The surface that the binder covers on its target, a gammaproteobacterial sensor histidine kinase, is mostly helical, with a short loop along one edge and a mix of nonpolar, polar and charged side chains. The binder is a 72-residue minibinder. Every structure and binding outcome here is computed, and none is measured.

Target sequence: REDDNIDLTQALKNLTEGVPGLDIHLELPPRFGVDDPKRAQVLLRCAQEIITNTVRHAGARNLWLRFERSADRQMIVHARDDGHGATQVRQGNGLTGMRERLAQFGGRLDIHTGKGRGFALDASLPLESRA

Starting binder: MTLSEKIRKLFREFYQYLIENVEDDELFESLFQKLLEFMAQDEMDEETLKRFMGVLSPEDRKIFEEFLRERR

Predicted structure:
Amino acid sequence: REDDNIDLTQALKNLTEGVPGLDIHLELPPRFGVDDPKRAQVLLRCAQEIITNTVRHAGARNLWLRFERSADRQMIVHARDDGHGATQVRQGNGLTGMRERLAQFGGRLDIHTGKGRGFALDASLPLESRA
Amino acid sequence: MTLSEKIRKLFREFYQYLIENVEDDELFESLFQKLLEFMAQDEMDEETLKRFMGVLSPEDRKIFEEFLRERR
């Protein structure tokens, strides 16, 4: 268990720092932490996929990436860039994998974009198994 | 500069190289993801670079070696 633990806060800070050409604005909730290493890995992989897509496809200078805990014990990830957007989302950009990983824990992924309106993504990840 | 700082700087330079030089989306995304995974770590040492080289496909390695050659 401890050999799989991720300091998710520090990992996200390291991950978002120094990406060339992109200013990443990271917001974390006050008590940010995920006890389950597998869920922590899913969140980290989501951040990686979001950053990769922004760098490669958005033409953006800014990415706003916010994590929050919901009242119903989910971690919510909000991502938005100021790029050119797209008319539709292509499933081959790692988004299929991200959706599948979230779904394994009962999570969801919603993506919104429009030409000239940037790319917006909302992901949810239940922080505990459903009884 | 510490070894950790030197490796981190090398990886940041490689970020820029990938952005500027890799036109194949699948190749870029695969290699950029590998690099991001290592950049998420806090400490970097000789084992870090060895592990990074160990996850590169032959095609990834060719790109990294070209980067190193041009860096000089």

The binder's second helix supplies much of the starting interface, laying Phe32 against target Thr52 and Val55, and Leu36 against target Leu15, Gln48 and Ile51. Its first helix reaches target Pro20 and Val55. The loop between the two helices gathers around target Arg56, while the far end of the second helix meets target Asn14. Each mutant is made from, and compared with, the best design so far, which we call the parent.

With Met39Ala, predicted binding goes down. Binder Met39 sits late in the second helix and only grazes target Asn14 and Leu15, as does the alanine. The contacts therefore don't explain the loss, though the longer nonpolar side chain may help this end of the binder pack.

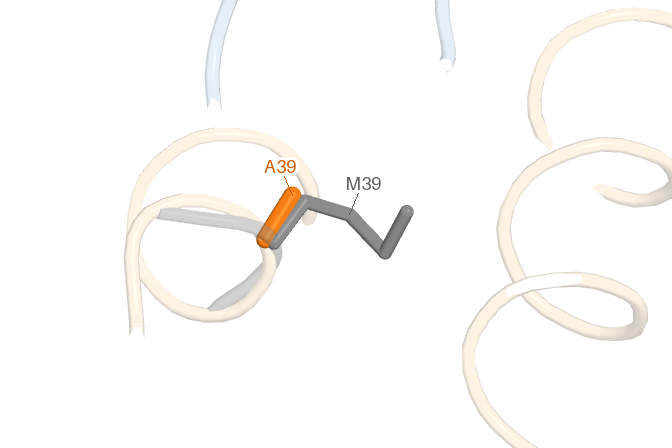
Binder Met39Ala, with the old side chain gray and the new one orange; target residues, blue in close-ups, are too distant to be drawn here. Dashes in these pictures mark polar contacts in a single prediction; a bond that most other predictions lack is treated as absent in the text.

If Val22Ser is made, binding is expected to be poorer. This binder loop residue hydrogen bonds to target Arg56 through its backbone, and serine keeps that bond, but neighbouring binder Glu23 loses its own. Valine's branched side chain plausibly holds the loop in a shape that the smaller, polar serine supports less well.

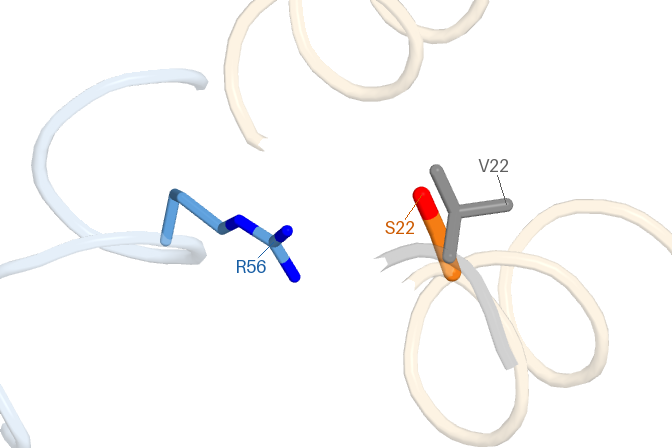
Binder Val22Ser, shown with target Arg56.

In modelled binding, the Gln33Asp mutant is severely impaired. Gln33, midway along the binder's second helix, rests against target Thr52, whereas aspartate only brushes target Arg45 and Gln48. The pose shifts: binder Phe32 trades target Thr52 for Gln48, binder Phe28 picks up Thr52, and binder Glu29 lets go of target Thr52 and His57. A shorter, charged residue with less liking for helices seems unable to keep the original seating.

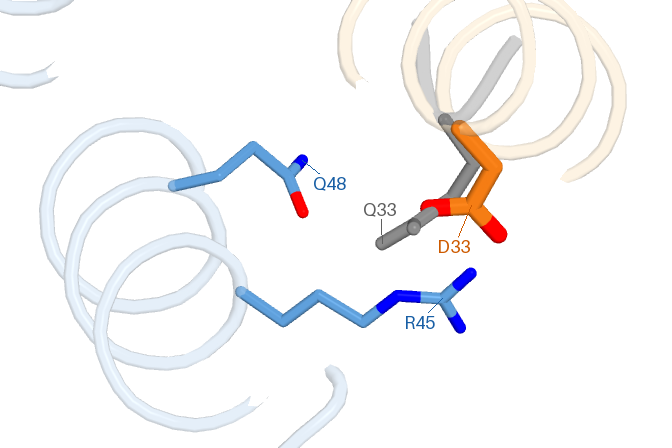
Binder Gln33Asp near target Arg45 and Gln48, with the old binder laid onto the new pose.

For Ala40Val, predicted binding drops sharply. Ala40 ends the binder's second helix, touching target Leu15 and making a backbone hydrogen bond to target Asn14. Valine keeps the first contact but loses the bond, and binder Leu36 comes off target Ile51. A new salt bridge from binder Arg12 to target Glu17 does not compensate. The extra bulk probably props the helix away from the surface.

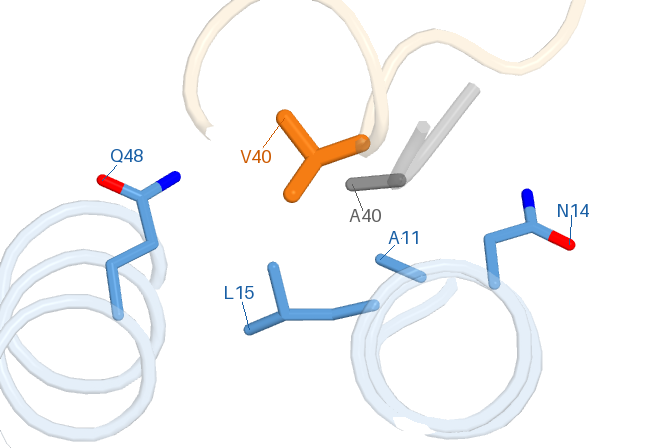
Binder Ala40Val among target Ala11, Asn14, Leu15 and Gln48.

Make Glu43Asp, and binding is expected to be comparable. This residue lies in the loop after the binder's second helix, and neither acid has a lasting contact with the target. Shortening it while keeping the charge appears to matter little, and the parent retains glutamate.

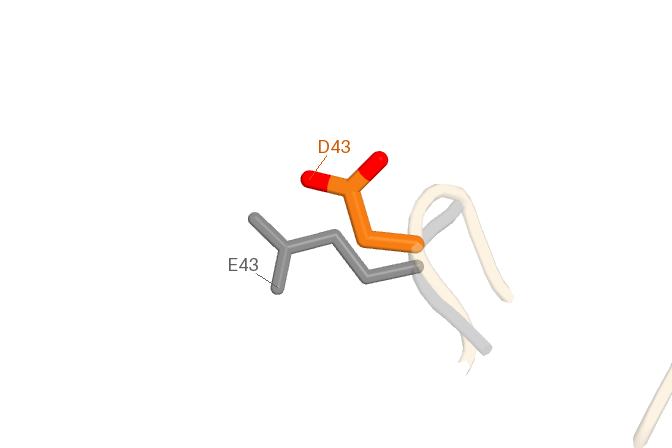
Binder Glu43Asp, with no target residue near enough to draw.

The Met39Arg mutant is heavily impaired in computed binding. Where methionine merely skims the surface, arginine hydrogen bonds to the backbone of target Leu15 and Glu17. Further along, however, binder Glu29 loses target Thr52 and His57, and binder Phe32 loses target Val55. The new bonds may come at the expense of the helix's overall fit. Taken with the alanine result, this suggests that both the size and the nonpolar character of methionine are useful.

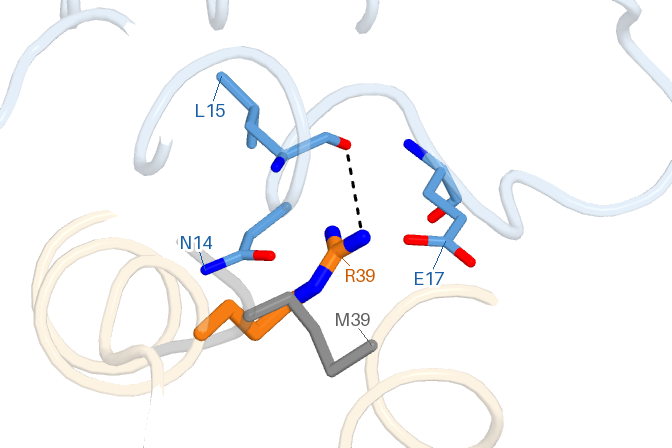
Binder Met39Arg beside target Asn14, Leu15 and Glu17.

With Asp25Glu, predicted binding falls a long way. Asp25, at the start of the binder's second helix, forms a salt bridge with target Arg56. Glutamate keeps it and adds a hydrogen bond to target His57, so the contacts do not account for the result. One possibility is that the shorter aspartate caps the helix better while holding its charge in place.

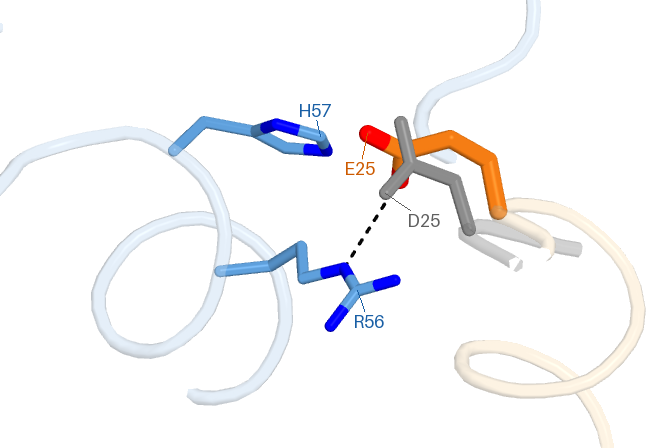
Binder Asp25Glu with target Arg56 and His57.

If Glu23Lys is introduced, modelled binding is much the same. Binder position 23 is in the loop and hydrogen bonds to target Arg56 through its backbone, with either residue present. That is presumably why even a charge reversal is tolerated so near an arginine. The substitution is not kept.

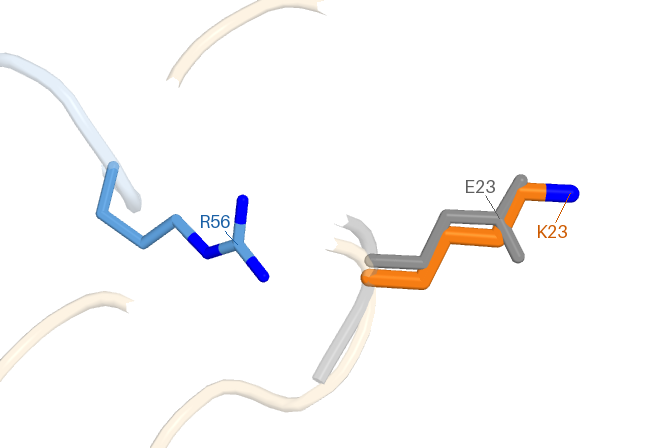
Binder Glu23Lys, shown with target Arg56.

As for Glu29Pro, predicted binding is badly impaired. Glu29, in the binder's second helix, lies against target Thr52 and hydrogen bonds to target His57. With proline, the binder cannot be placed reliably on the target. Proline lacks the amide hydrogen needed for helical hydrogen bonding, so it likely distorts the main binding helix.

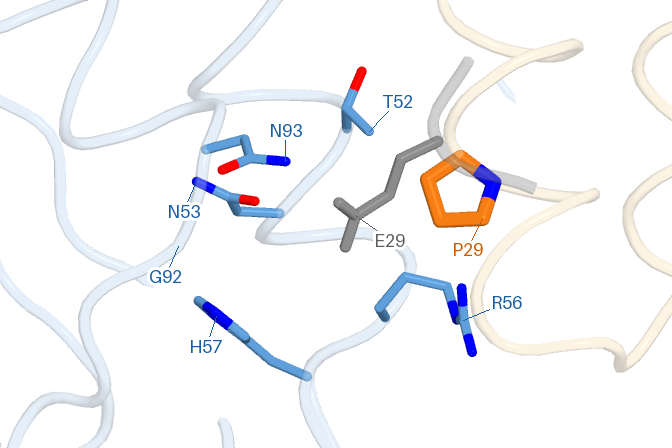
Binder Glu29Pro with nearby target residues, including Thr52, Asn53, Arg56 and His57.

With Gln41Phe, computed binding goes down steeply. Just past the binder's second helix, Gln41 makes a backbone hydrogen bond to target Asn14, which phenylalanine preserves. The losses are nearby, where binder Leu36 leaves target Ile51 and binder Ala40 leaves target Leu15. Accommodating the ring may unsettle this end of the helix, so a backbone contact does not guarantee a free choice of side chain.

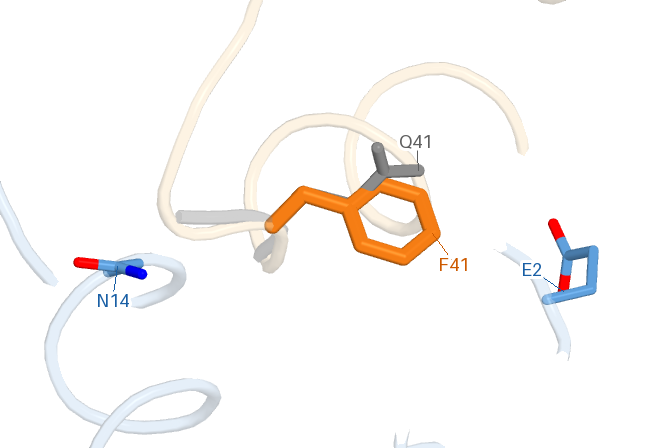
Binder Gln41Phe with target Glu2 and Asn14.

If Phe28Leu is made, binding is predicted to be far poorer. The ring of Phe28, early in the binder's second helix, lies against target Arg56, which leucine scarcely reaches. Binder Glu23 also loses its backbone bond to that arginine, and binder Glu29 loses target Thr52 and His57. A flat aromatic face is a good partner for arginine, and here it may organize the surrounding polar contacts.

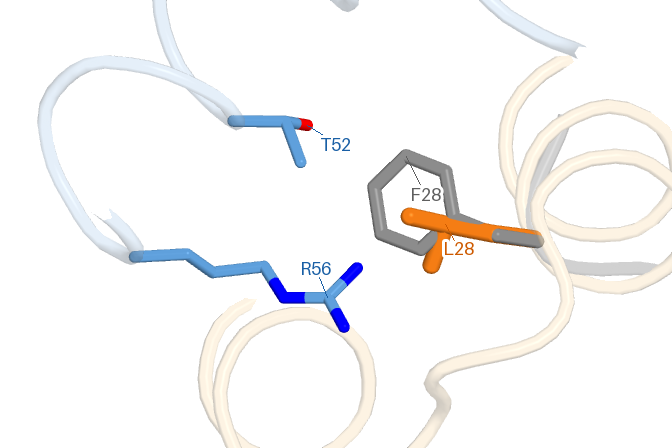
Binder Phe28Leu near target Thr52 and Arg56, with the old binder laid onto the new pose.

In predicted binding, the Leu35Val mutant is improved. Position 35 belongs to the binder's second helix, but neither leucine nor valine touches the target consistently, so the contacts offer no explanation. A smaller side chain might let the binder's own helices settle more favorably. This mutant becomes the parent.

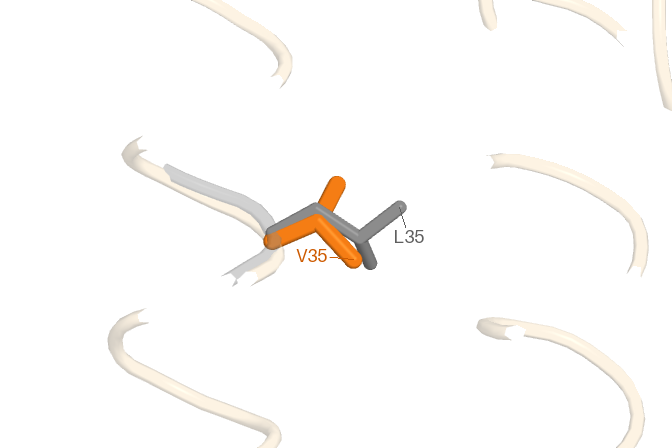
Binder Leu35Val, with no target residue near enough to draw.

With Glu29Arg, on the Val35 parent, predicted binding stays put. Arginine keeps the binder's contact with target Thr52, but replaces the hydrogen bond to target His57 with one to target Asn53, a salt bridge to target Glu49 and packing against target Asn93. This polar patch seems to accept a long, helix-friendly side chain of either charge, in contrast to proline. The extra contacts bring no clear gain, and Glu29 stays.

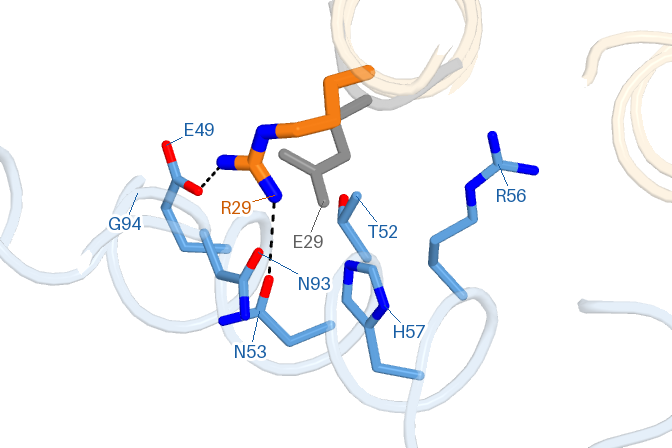
Binder Glu29Arg with nearby target residues, including Glu49, Thr52, Asn53, His57 and Asn93.

Make Glu23Gln, and binding is expected to be comparable. The backbone hydrogen bond from the binder loop to target Arg56 persists. Acidic, basic and neutral residues all fare alike here, which suggests that the main chain does the work. The parent is unchanged.

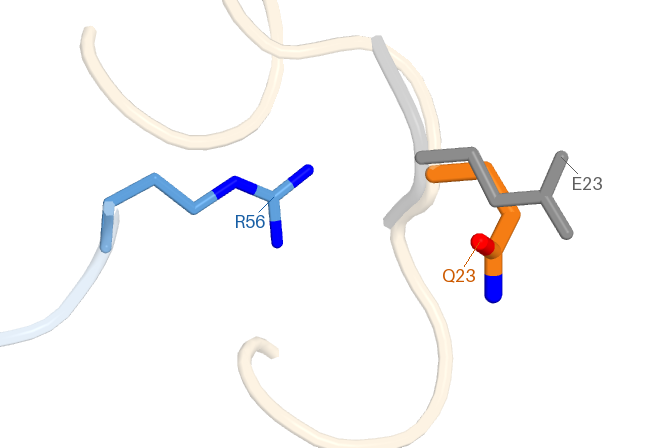
Binder Glu23Gln, shown with target Arg56.

The Ile19Leu mutant is impaired in modelled binding. In this parent, Ile19 of the binder's first helix touches both target Pro20 and Val55. Leucine holds only Val55, and a new hydrogen bond from binder Gln33 to target Thr52 does not make up the difference. The two side chains are the same size, so the position of the branch probably decides the fit.

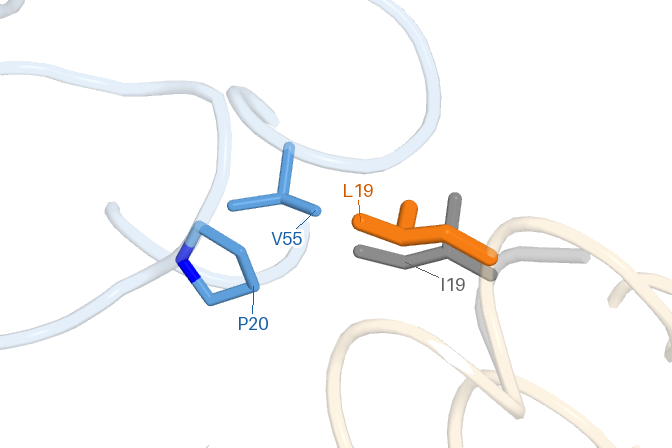
Binder Ile19Leu with target Pro20 and Val55.

For Leu36His, predicted binding goes far down. Leu36, in the binder's second helix, nestles among target Leu15, Gln48 and Ile51, and with histidine no dependable pose emerges. A flat, polar ring is presumably a poor match for this largely aliphatic patch.

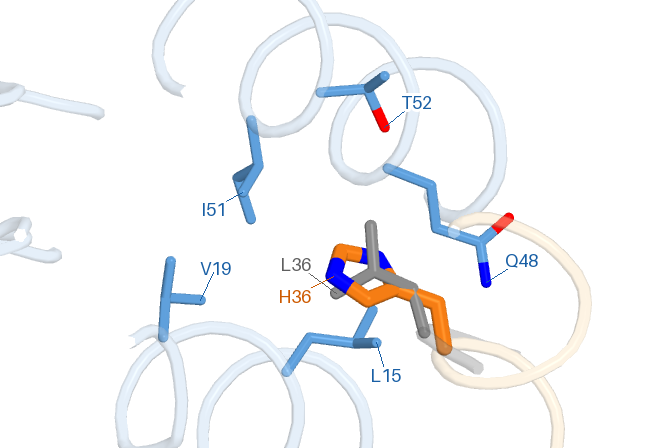
Binder Leu36His among target Leu15, Val19, Gln48, Ile51 and Thr52.

If Tyr15Met is made, binding is predicted to be better. Tyr15, in the binder's first helix, leans on Val19 and Pro20 of the target loop. Methionine keeps only Pro20, and binder Ala40 loses its contact with target Leu15, so the gain is not evident from the contacts. A slimmer, flexible nonpolar chain may simply fit beside the loop more easily. Met15 joins Val35 in the parent.

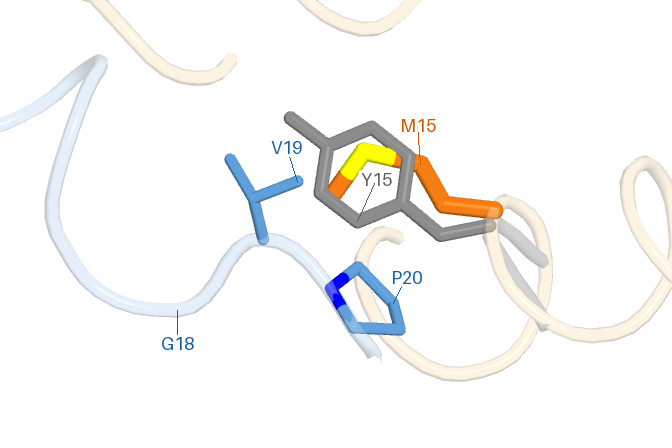
Binder Tyr15Met beside target Gly18, Val19 and Pro20.

In computed binding, the Leu36Lys mutant is greatly impaired. Lysine still touches target Leu15 and hydrogen bonds to its backbone, but gives up target Gln48 and Ile51. Binder Asp25 also loses its packing against target His57, and binder Gln33 against target Thr52. As with histidine, the likely cause is a polar group replacing a snug nonpolar one, and the parent keeps leucine.

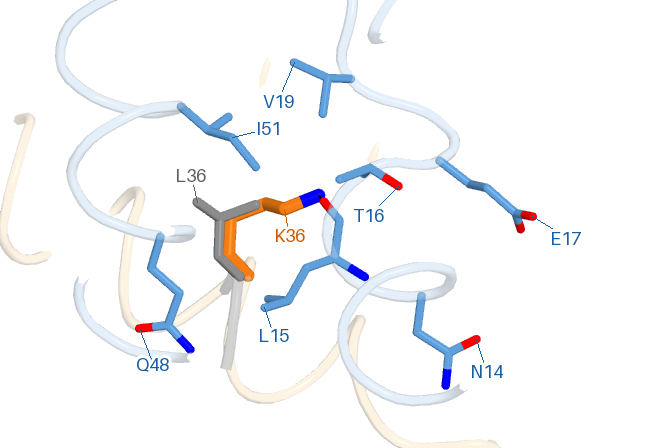
Binder Leu36Lys with nearby target residues, including Leu15, Gln48 and Ile51.

The best design overall carries Leu35Val and Tyr15Met. It is predicted to bind far better than the starting binder, and its interface is modelled with confidence.

Final binder: MTLSEKIRKLFREFMQYLIENVEDDELFESLFQKVLEFMAQDEMDEETLKRFMGVLSPEDRKIFEEFLRERR

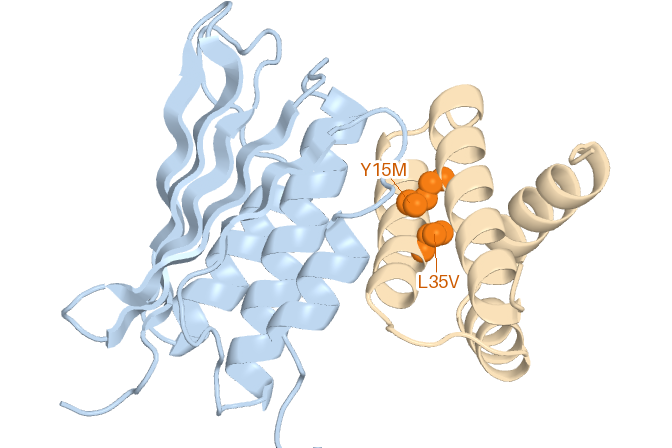
The final complex, with the target pale blue, the binder pale orange, and the side chains changed by Tyr15Met and Leu35Val as orange spheres.

What the predictions favor on this target is a well-seated helix with a nonpolar centre: binder Phe32 over target Thr52 and Val55, and an aliphatic Leu36 against target Leu15, Gln48 and Ile51. Beside these, they prefer glutamine to aspartate at binder position 33, and a small residue at 40, where the backbone of positions 40 and 41 meets target Asn14. Target Arg56 is best served by an aromatic ring at binder position 28, a short acid at 25 and the loop backbone at 22 and 23, with valine preferred to serine at 22. On the binder's first helix, methionine at 15 and isoleucine at 19 suit target Pro20 and Val55.

The predictions leave room for other long polar side chains at binder positions 23 and 29, and for either acid at 43. They also favor binder Val35 and Met39, although these have little or no direct contact with the target. They argue against proline within the binding helix, polar or charged residues at 36, added bulk at 40 or 41, and any new hydrogen bond or salt bridge that comes at the cost of packing along the binder's second helix.